Biochemist: How does a helix grip a row of beta strands where greasy side chains, charges and backbone groups lie close together? That is the problem posed by our target, a carboxypeptidase regulatory-like domain-containing protein from Betaproteobacteria.

The target sequence: MMKFPHRALPILIMILAFSPGLHAEEEPDSYEQEACTAEESRLPEEVYSSEGAEVVFVSGGIGYCESQAMQNASKEYPLELVFVQKTISHESYLAEIPVKITDAKGNLVLDTVTKGPYLLAKIPAGRYTVTANLYDEVKTHHLTIAKKHQRLVFVWVADY

The starting minibinder: MSEEERDKALFKEFLDLYFQVLAMEFRDLPEEERPTEAEIRELFERWKKVKRAGKSEDEQYEFLKEAIREVLREKAAQ

A model of the two together, with the target as the first chain:
């Protein structure tokens, strides 16, 4: 299956199927939040934690539109994790971050690698410890999940 | 370790805390309204005094939260 037959496909050869002056997508230079299509705004697939806990999560947010979708959906999840690297003049949103969550008894309830700078989780009420690892720099945060949405940002300072 | 190397290590430690406070407590702050590099450097000097006074990590966090609010308040008044 060709992943991008669009370039080899006469899609652009189907120019006569395109009305002159018809834009198939919103303006490409639009950094506006309202410019994302429904397809571009689709959340990544939710995943059940393999640890047998009642934990479901989604990770993503690579690219402007998916990032917006994750942020808009965050209020539907008790837990929102964000992963960033910063200097004074620059910030980078991170992916491929190993994340572990343990409950108050020390049982592992989530063990995954992020697929973008956001991880949203449906997780039972309780106390948890979250660790995230960027290379050799491990960050640990403690949190309590209850009725209110909890947002936790993991920040690493880039070499300055 | 030279004094320059020590100061760079302290500045990195400071930035680690500063960015954590900014991200957690000042989420909706537009980039152009955030402290400037000069203001960040001034916060660093103040933080060094707090750290040398033996304040805990929680006390340093609260110090920066209040100090950043002060900077933002001053910027808004200009």
């Amino acid at each position: 299956m060709m992943k991008f037959p669009h370039r080899a496909l006469p899609i652009l050869i189907m120019i006569l199927a395109f009305s002159p002056g018809l834009h198939a997508e919103e303006e490409p230079d639009s950094y506006e939040q309202e410019a994302c299509t429904a397809e571009e705004s689709r959340l990544p697939e939710e995943v059940y934690s393999s640890e047998g806990a009642e934990v479901v999560f989604v990770s993503g947010g690579i690219g402007y539109c998916e990032s917006q979708a994750m942020q808009n959906a965050s209020k539907e999840y008790p837990l929102e994790l964000v992963f960033v690297q910063k200097t004074i003049s620059h910030e980078s949103y991170l992916a491929e971050i190993p994340v572990k969550i343990t409950d108050a008894k020390g049982n592992l309830v989530l063990d995954t690698v992020t697929k973008g700078p956001y991880l949203l989780a449906k997780i039972p009420a309780g106390r948890y410890t979250v660790t995230a690892n960027l290379y050799d720099e491990v960050k640990t945060h403690h949190l309590t999940i209850a009725k209110k949405h909890q947002r936790l940002v993991f920040v690493w300072v880039a070499d300055y | 370790m030279s004094e320059e190397e020590r100061d760079k290590a302290l500045f990195k430690e400071f930035l680690d805390l500063y960015f954590q406070v900014l991200a957690m407590e000042f989420r909706d702050l537009p980039e152009e309204e955030r402290p400037t590099e000069a203001e960040i450097r001034e916060l660093f000097e103040r933080w060094k005094k707090v750290k040398r006074a033996g304040k805990s990590e929680d006390e340093q966090y609260e110090f920066l939260k209040e100090a950043i609010r002060e900077v933002l308040r001053e910027k808004a008044a200009q």

Structural biologist: All the structures and binding outcomes here are computed predictions, not measurements. Initially, the binder's first helix lies along target residues R151 to V157, with further contacts from the following loop and second helix. Each step mutates the incumbent, the best design so far.

Biochemist: Start with D16->E, Q20->E and T36->D. Binder D16 pairs with target K139 and touches V157, Q20 hydrogen-bonds to the target's V153 backbone, and T36 has no steady partner. Is the variant predicted to be a poorer binder?

Structural biologist: No, a better one, and all three mutations carry forward. Both glutamates form salt bridges with target K139 and hydrogen-bond to the target backbone, E16 at V157 and E20 at V155. D36 stays uninvolved, and the second helix loses its contacts with target I88. The glutamates plausibly drive the gain, though this step isolates neither.

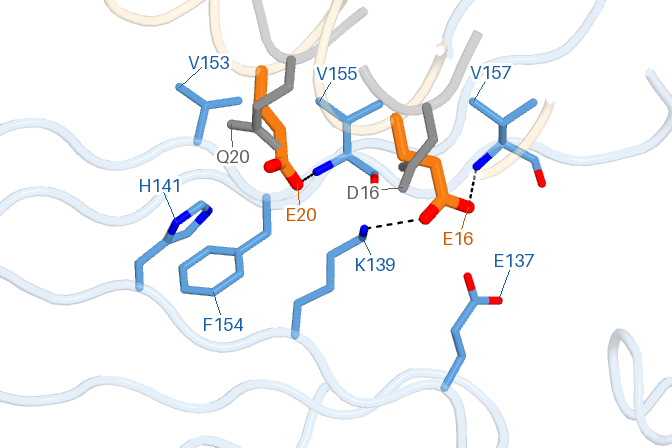
D16->E and Q20->E near target K139, V155 and V157, with old side chains gray, new ones orange and target residues blue. Only one of the repeated predictions is pictured each time, with dashes for its possible hydrogen bonds; the description keeps to bonds found in a majority of the models.

Biochemist: K8, in the binder's first helix, only grazes target Y160. Might K8->Y be expected to bind more poorly?

Structural biologist: Yes, far poorer binding is expected. The variant has no reliable placement on the target. Added bulk or lost charge could matter, but so faint a contact hardly explains it.

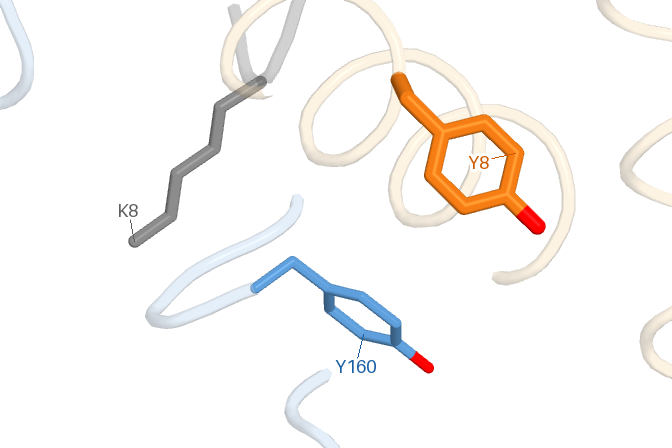
K8->Y overlaid on the earlier pose, beside target Y160.

Biochemist: Binder loop residue R27 rests against target R151 despite their like charges. Could R27->H boost predicted affinity?

Structural biologist: No, it likely reduces it. Histidine still touches R151 and even adds a hydrogen bond to it, so the contacts leave the loss unexplained.

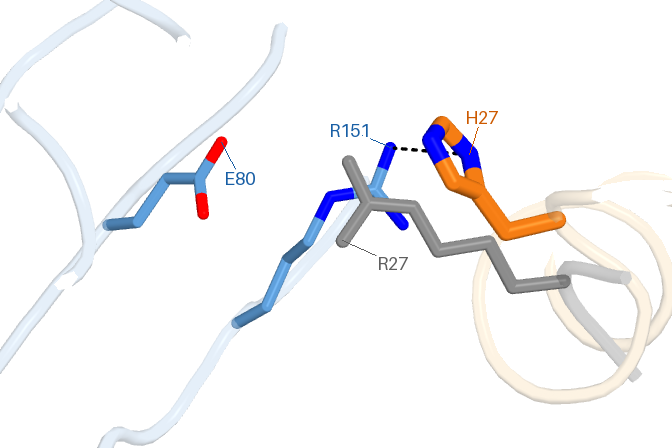
R27->H with target E80 and R151.

Biochemist: Take E16->K, F19->A and R27->P. E16 pairs with target K139, F19 lies against target K86, V155 and V157, and R27 meets target R151. Does this help or hurt predicted binding?

Structural biologist: It hurts badly, leaving no credible bound arrangement. Lysine could repel K139, alanine gives up the ring covering the valines, and proline constrains the loop. Any of them might be responsible.

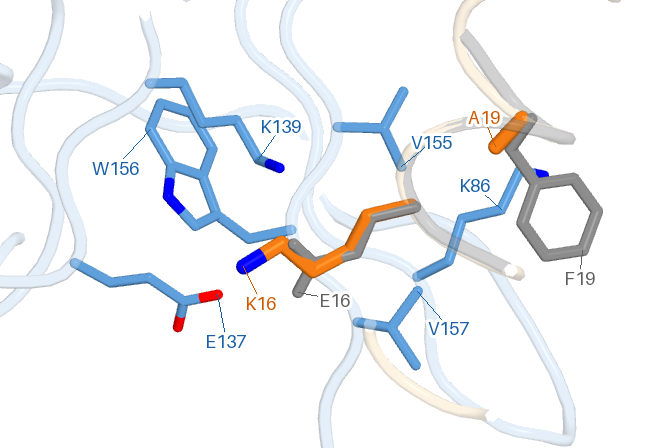
E16->K and F19->A overlaid on the earlier pose, near target K86, K139, V155 and V157.

Biochemist: E13->D is in the first helix, K51->Y and R52->E in the second. None of the old residues steadily touches the target. Is this variant a poorer binder in the predictions?

Structural biologist: No, a better one, and it becomes the incumbent. The new residues also lack steady contacts, and binder L15 loses a contact with target Y160. The interface offers no explanation, though overall charge or the binder's own packing might contribute.

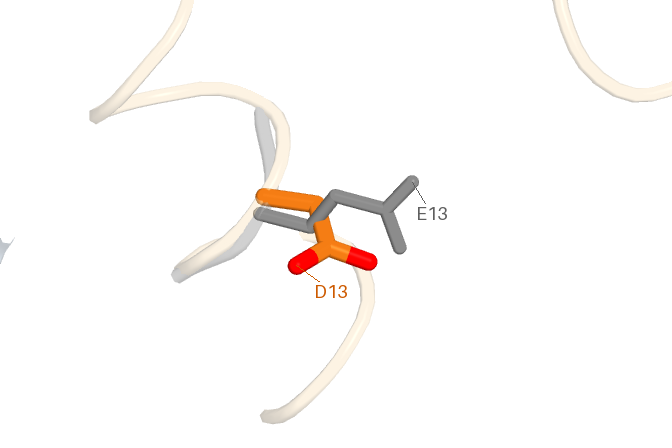
E13->D, with no target residue near enough to draw.

Biochemist: Consider K8->M, F19->L and E20->I. K8 brushes target Y160, F19 covers the target valines, and E20 holds target K139 and the V155 backbone. Might we expect poorer binding?

Structural biologist: Yes, much poorer binding is expected, with no dependable pose. Isoleucine cannot make glutamate's polar bonds, a plausible cause that is entangled with the other two mutations.

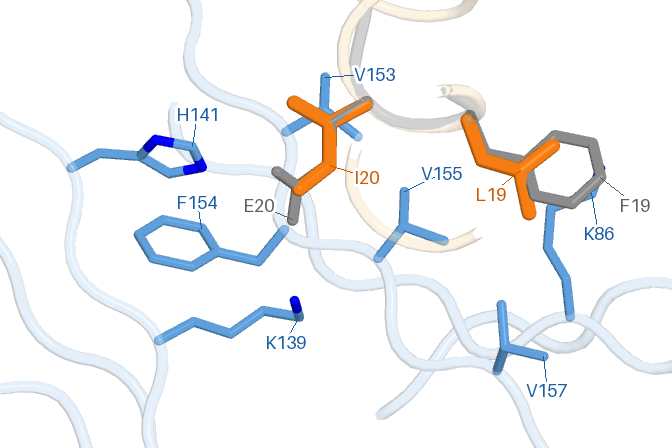
E20->I and F19->L overlaid on the earlier pose, near target K86, K139 and V155.

Biochemist: What about A9->R, E16->A and E20->Q? A9 has no regular partner, while both glutamates engage the target's K139 and backbone. Could these boost computed affinity?

Structural biologist: No, they likely cut it sharply. The binder shifts: A16 merely skims the target, Q20 hydrogen-bonds to target H141, and R9 stays free. Binder K12 also loses its salt bridge to target E137. Removing both charged partners of K139 probably loosens the helix.

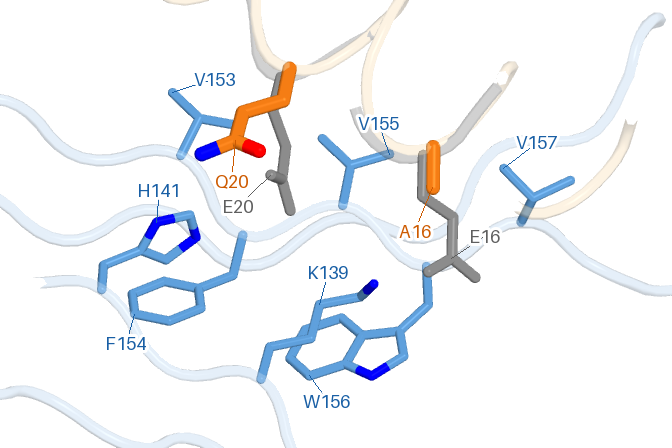
E20->Q and E16->A with target K139, H141, V155 and V157.

Biochemist: K8->S, E16->Q and R27->Y replace residues that meet target Y160, K139 and R151, respectively. Do they help or hurt modelled binding?

Structural biologist: They hurt. In a shifted pose, Q16 hydrogen-bonds to target K139 and the V155 backbone, Y27 leans on target R151, and S8 has no steady contact. Binder E20 loses its salt bridge, while K12 switches from target E137 to D159. Neutral hydrogen bonds may be a poor substitute for charge pairing at K139, though the mutations' effects are not separated.

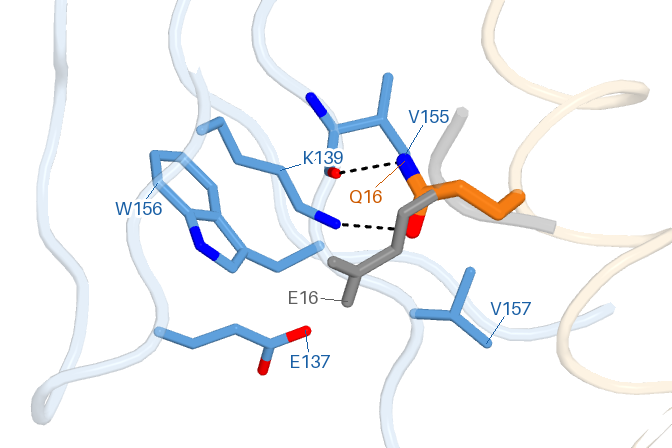
E16->Q with target E137, K139, V155 and V157.

Biochemist: Now A9->R alone, at a first-helix position without steady target contact. Is that predicted to be a poorer binder?

Structural biologist: No, an equivalent one, and the incumbent keeps A9. Arginine finds no partner either, which points to the glutamate replacements as the trouble in the earlier combination containing A9->R.

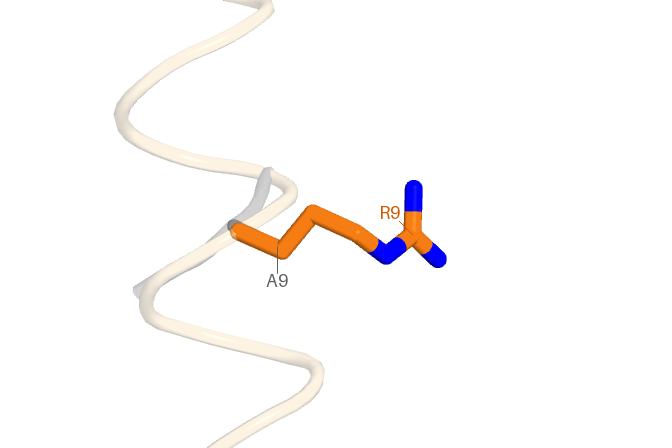
A9->R, with no target residue close enough to show.

Biochemist: And E20->Q alone? E20 pairs with target K139, touches F154 and bonds to the V155 backbone. Might this variant be expected to bind more poorly?

Structural biologist: Yes, poorer binding is expected. Glutamine returns to the target's V153 backbone without a salt bridge, and binder E16 no longer nestles against K139. Since the two side chains are similar in size, the charge at position 20 seems to matter.

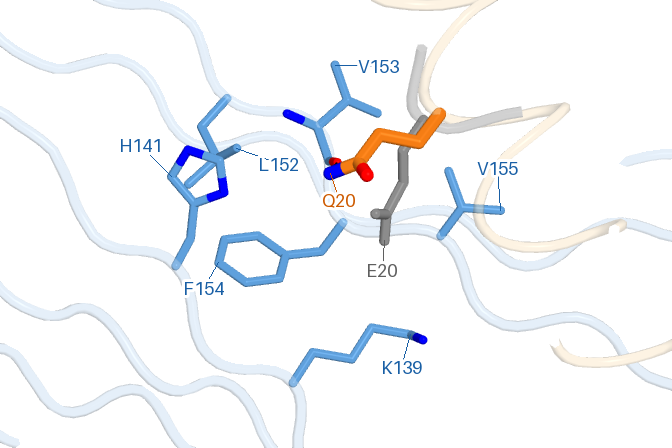
E20->Q with target K139, V153, F154 and V155.

Biochemist: Combine K12->I, F19->L and E20->Q. K12 pairs with target E137 and touches V157 and Y160, F19 covers the target valines, and E20 holds target K139. Could that raise predicted affinity?

Structural biologist: No, it likely lowers it greatly, and no convincing complex emerges. The loss exceeds that of E20->Q alone, suggesting that the binder's lysine, its aromatic ring or both contribute.

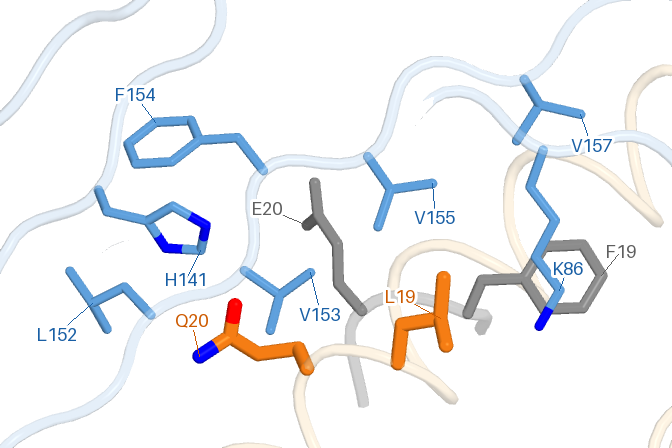
E20->Q and F19->L with target K86, V153, V155 and V157.

Biochemist: Next come E16->F, E20->I and R27->K. The glutamates share target K139, and R27 lies alongside target R151. Are these expected to help or hurt?

Structural biologist: To hurt severely, with the binder's position left uncertain. Although the target strand is rich in valine, hydrophobic replacements would leave its backbone groups and nearby K139 without these polar partners. The part played by R27->K is unknown.

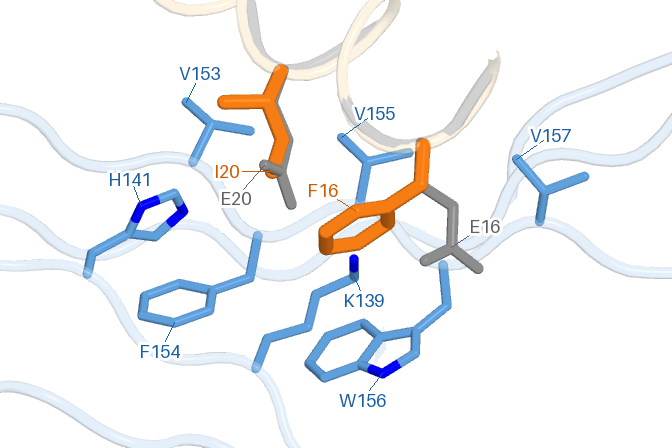
E16->F and E20->I overlaid on the earlier pose, near target K139, V155 and V157.

Biochemist: Try K12->I, A23->M and M24->Y. K12 pairs with target E137. A23 touches target V153 and hydrogen-bonds through its backbone to R151, while M24 sits against target L152 and V153. Is the modelled variant a poorer binder?

Structural biologist: Yes, far poorer, with no trustworthy pose. Larger side chains may crowd this end of the helix, but losing the K12 salt bridge is another possible cause.

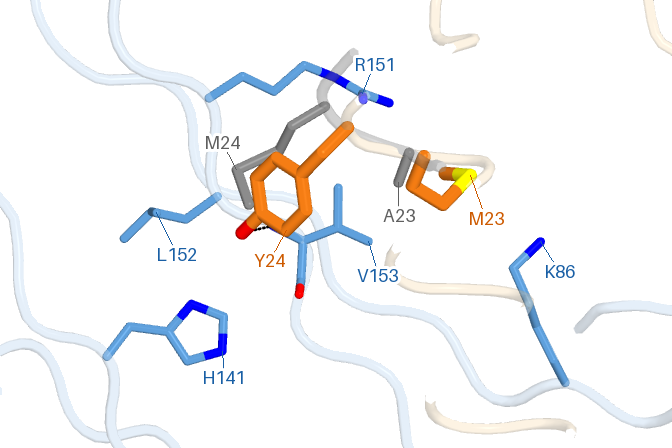
M24->Y and A23->M with target R151, L152 and V153.

Biochemist: F19->I, E20->R and R27->Q change the ring on the target valines and the partners of target K139 and R151. Might binding be expected to weaken?

Structural biologist: Yes, it should weaken greatly. The binder moves, with I19 touching target V84, K86, E91 and V155. R20 bonds to the target's V153 backbone, and Q27 bonds to target R151 and touches target Q71. The salt bridges from binder positions 12 and 20 disappear, and the new contacts apparently cannot compensate.

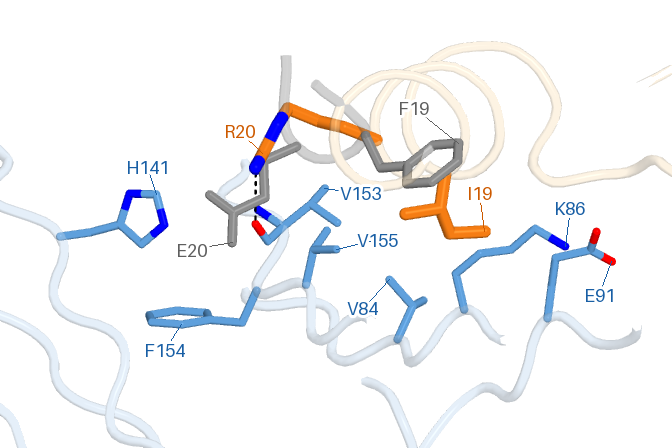
F19->I and E20->R with target V84, K86, E91, V153 and V155.

Biochemist: E16->D restores the starting residue. E16 pairs with target K139, lies against W156 and bonds to the V157 backbone. Could shortening it boost predicted affinity?

Structural biologist: No, it likely reduces it steeply, and no clear docking arrangement remains. Aspartate keeps the charge but is one methylene shorter, perhaps too short to reach lysine and backbone together. It did pair with K139 in the starting design, so the penalty may depend on its neighbours.

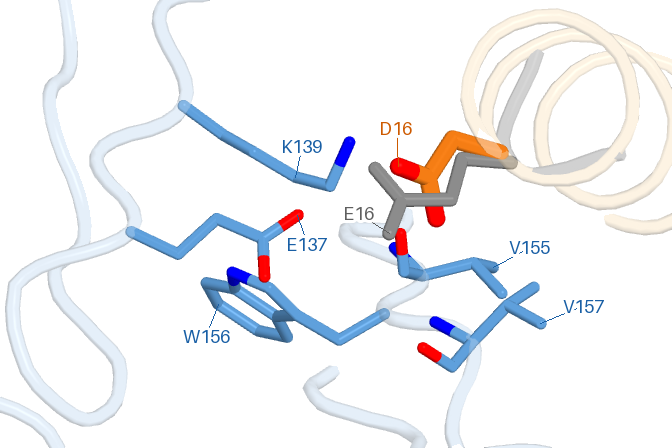
E16->D overlaid on the earlier pose, near target K139, W156 and V157.

Biochemist: F11, in the incumbent's first helix, has no steady target contact. Does F11->Y help or hurt in the predictions?

Structural biologist: It helps, and Y11 joins the incumbent. The tyrosine lightly brushes target Y160, binder L15 regains its contact with that residue, and E20 adds a hydrogen bond to target H141. With so little direct contact, the benefit may come from subtly reseating the helix.

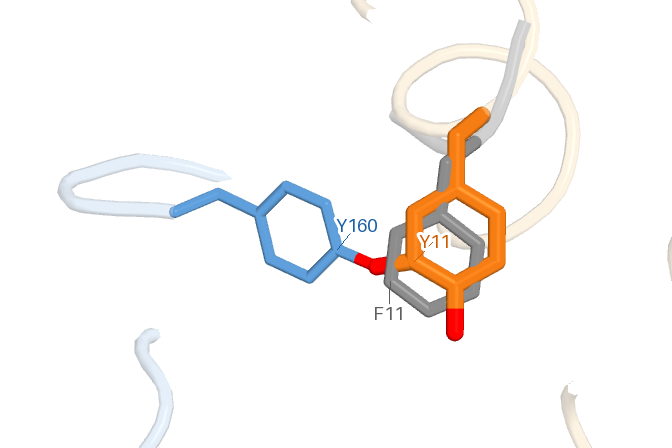
F11->Y beside target Y160.

Biochemist: Binder E20 now engages target K139, H141, F154 and V155. Might E20->D be expected to bind more poorly?

Structural biologist: Yes, far poorer binding is expected, and the binder cannot be placed with confidence. Charge alone seems insufficient. Given the milder loss with glutamine earlier, this position probably needs reach as well as a carboxylate.

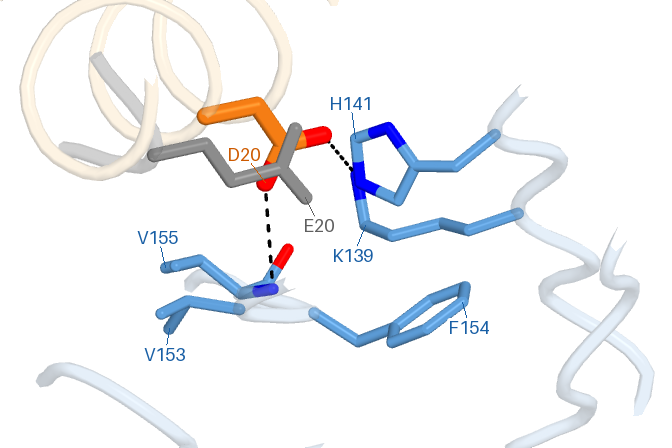
E20->D with target K139, H141, F154 and V155.

Biochemist: Consider K12->F, L15->H and R34->Q. K12 pairs with target E137, L15 rests on target V157 and Y160, and the binder loop's R34 has no steady partner. Might predicted binding suffer?

Structural biologist: Yes, heavily, and no reliable complex is found. Phenylalanine cannot form the salt bridge, and histidine brings polarity to a hydrophobic contact. Either could matter, and an effect of R34->Q cannot be excluded.

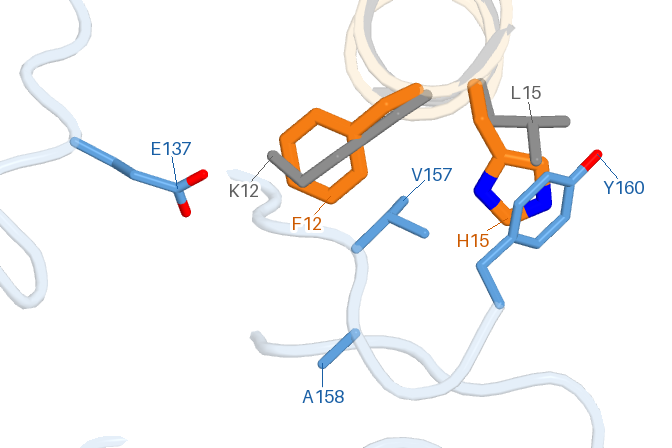
L15->H and K12->F overlaid on the earlier pose, near target E137, V157 and Y160.

Biochemist: Which design is best overall?

Structural biologist: The one carrying F11->Y, E13->D, D16->E, Q20->E, T36->D, K51->Y and R52->E. It is predicted to bind far better than the starting design, with a confidently modelled interface.

Its sequence: MSEEERDKALYKDFLELYFEVLAMEFRDLPEEERPDEAEIRELFERWKKVYEAGKSEDEQYEFLKEAIREVLREKAAQ

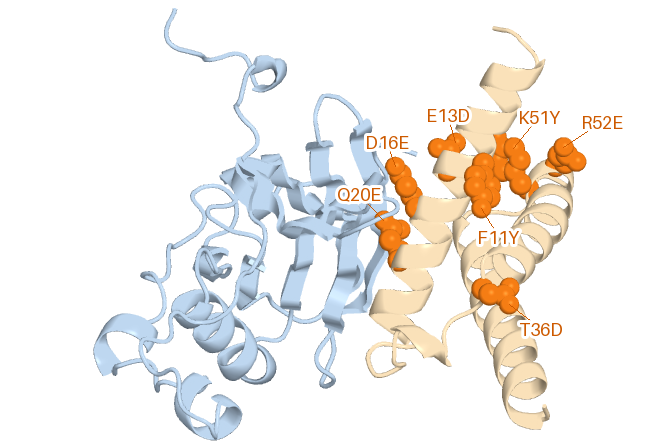
The whole final complex, with the target pale blue, the binder pale orange and side chains that differ from the start as orange spheres.

Biochemist: So what does this target want from a binder?

Structural biologist: The predictions favor a helix with glutamates at 16 and 20, long enough to share target K139 while bonding to the target backbone at V157 and V155. Single mutations support the need for length at both positions and for charge at 20. They also favor tyrosine over phenylalanine at 11, lysine over tyrosine at 8, and arginine over histidine at 27.

Around the glutamates, the favored design pairs K12 with target E137, lays hydrophobic L15 and aromatic F19 over the target's V155 and V157 patch, and fits small A23 and flexible M24 against target V153. Those preferences are less certain, because these positions change only in combinations.

The predictions argue against shortening, neutralizing or reversing the charge of the glutamates, and against treating this valine-rich strand as a purely greasy surface.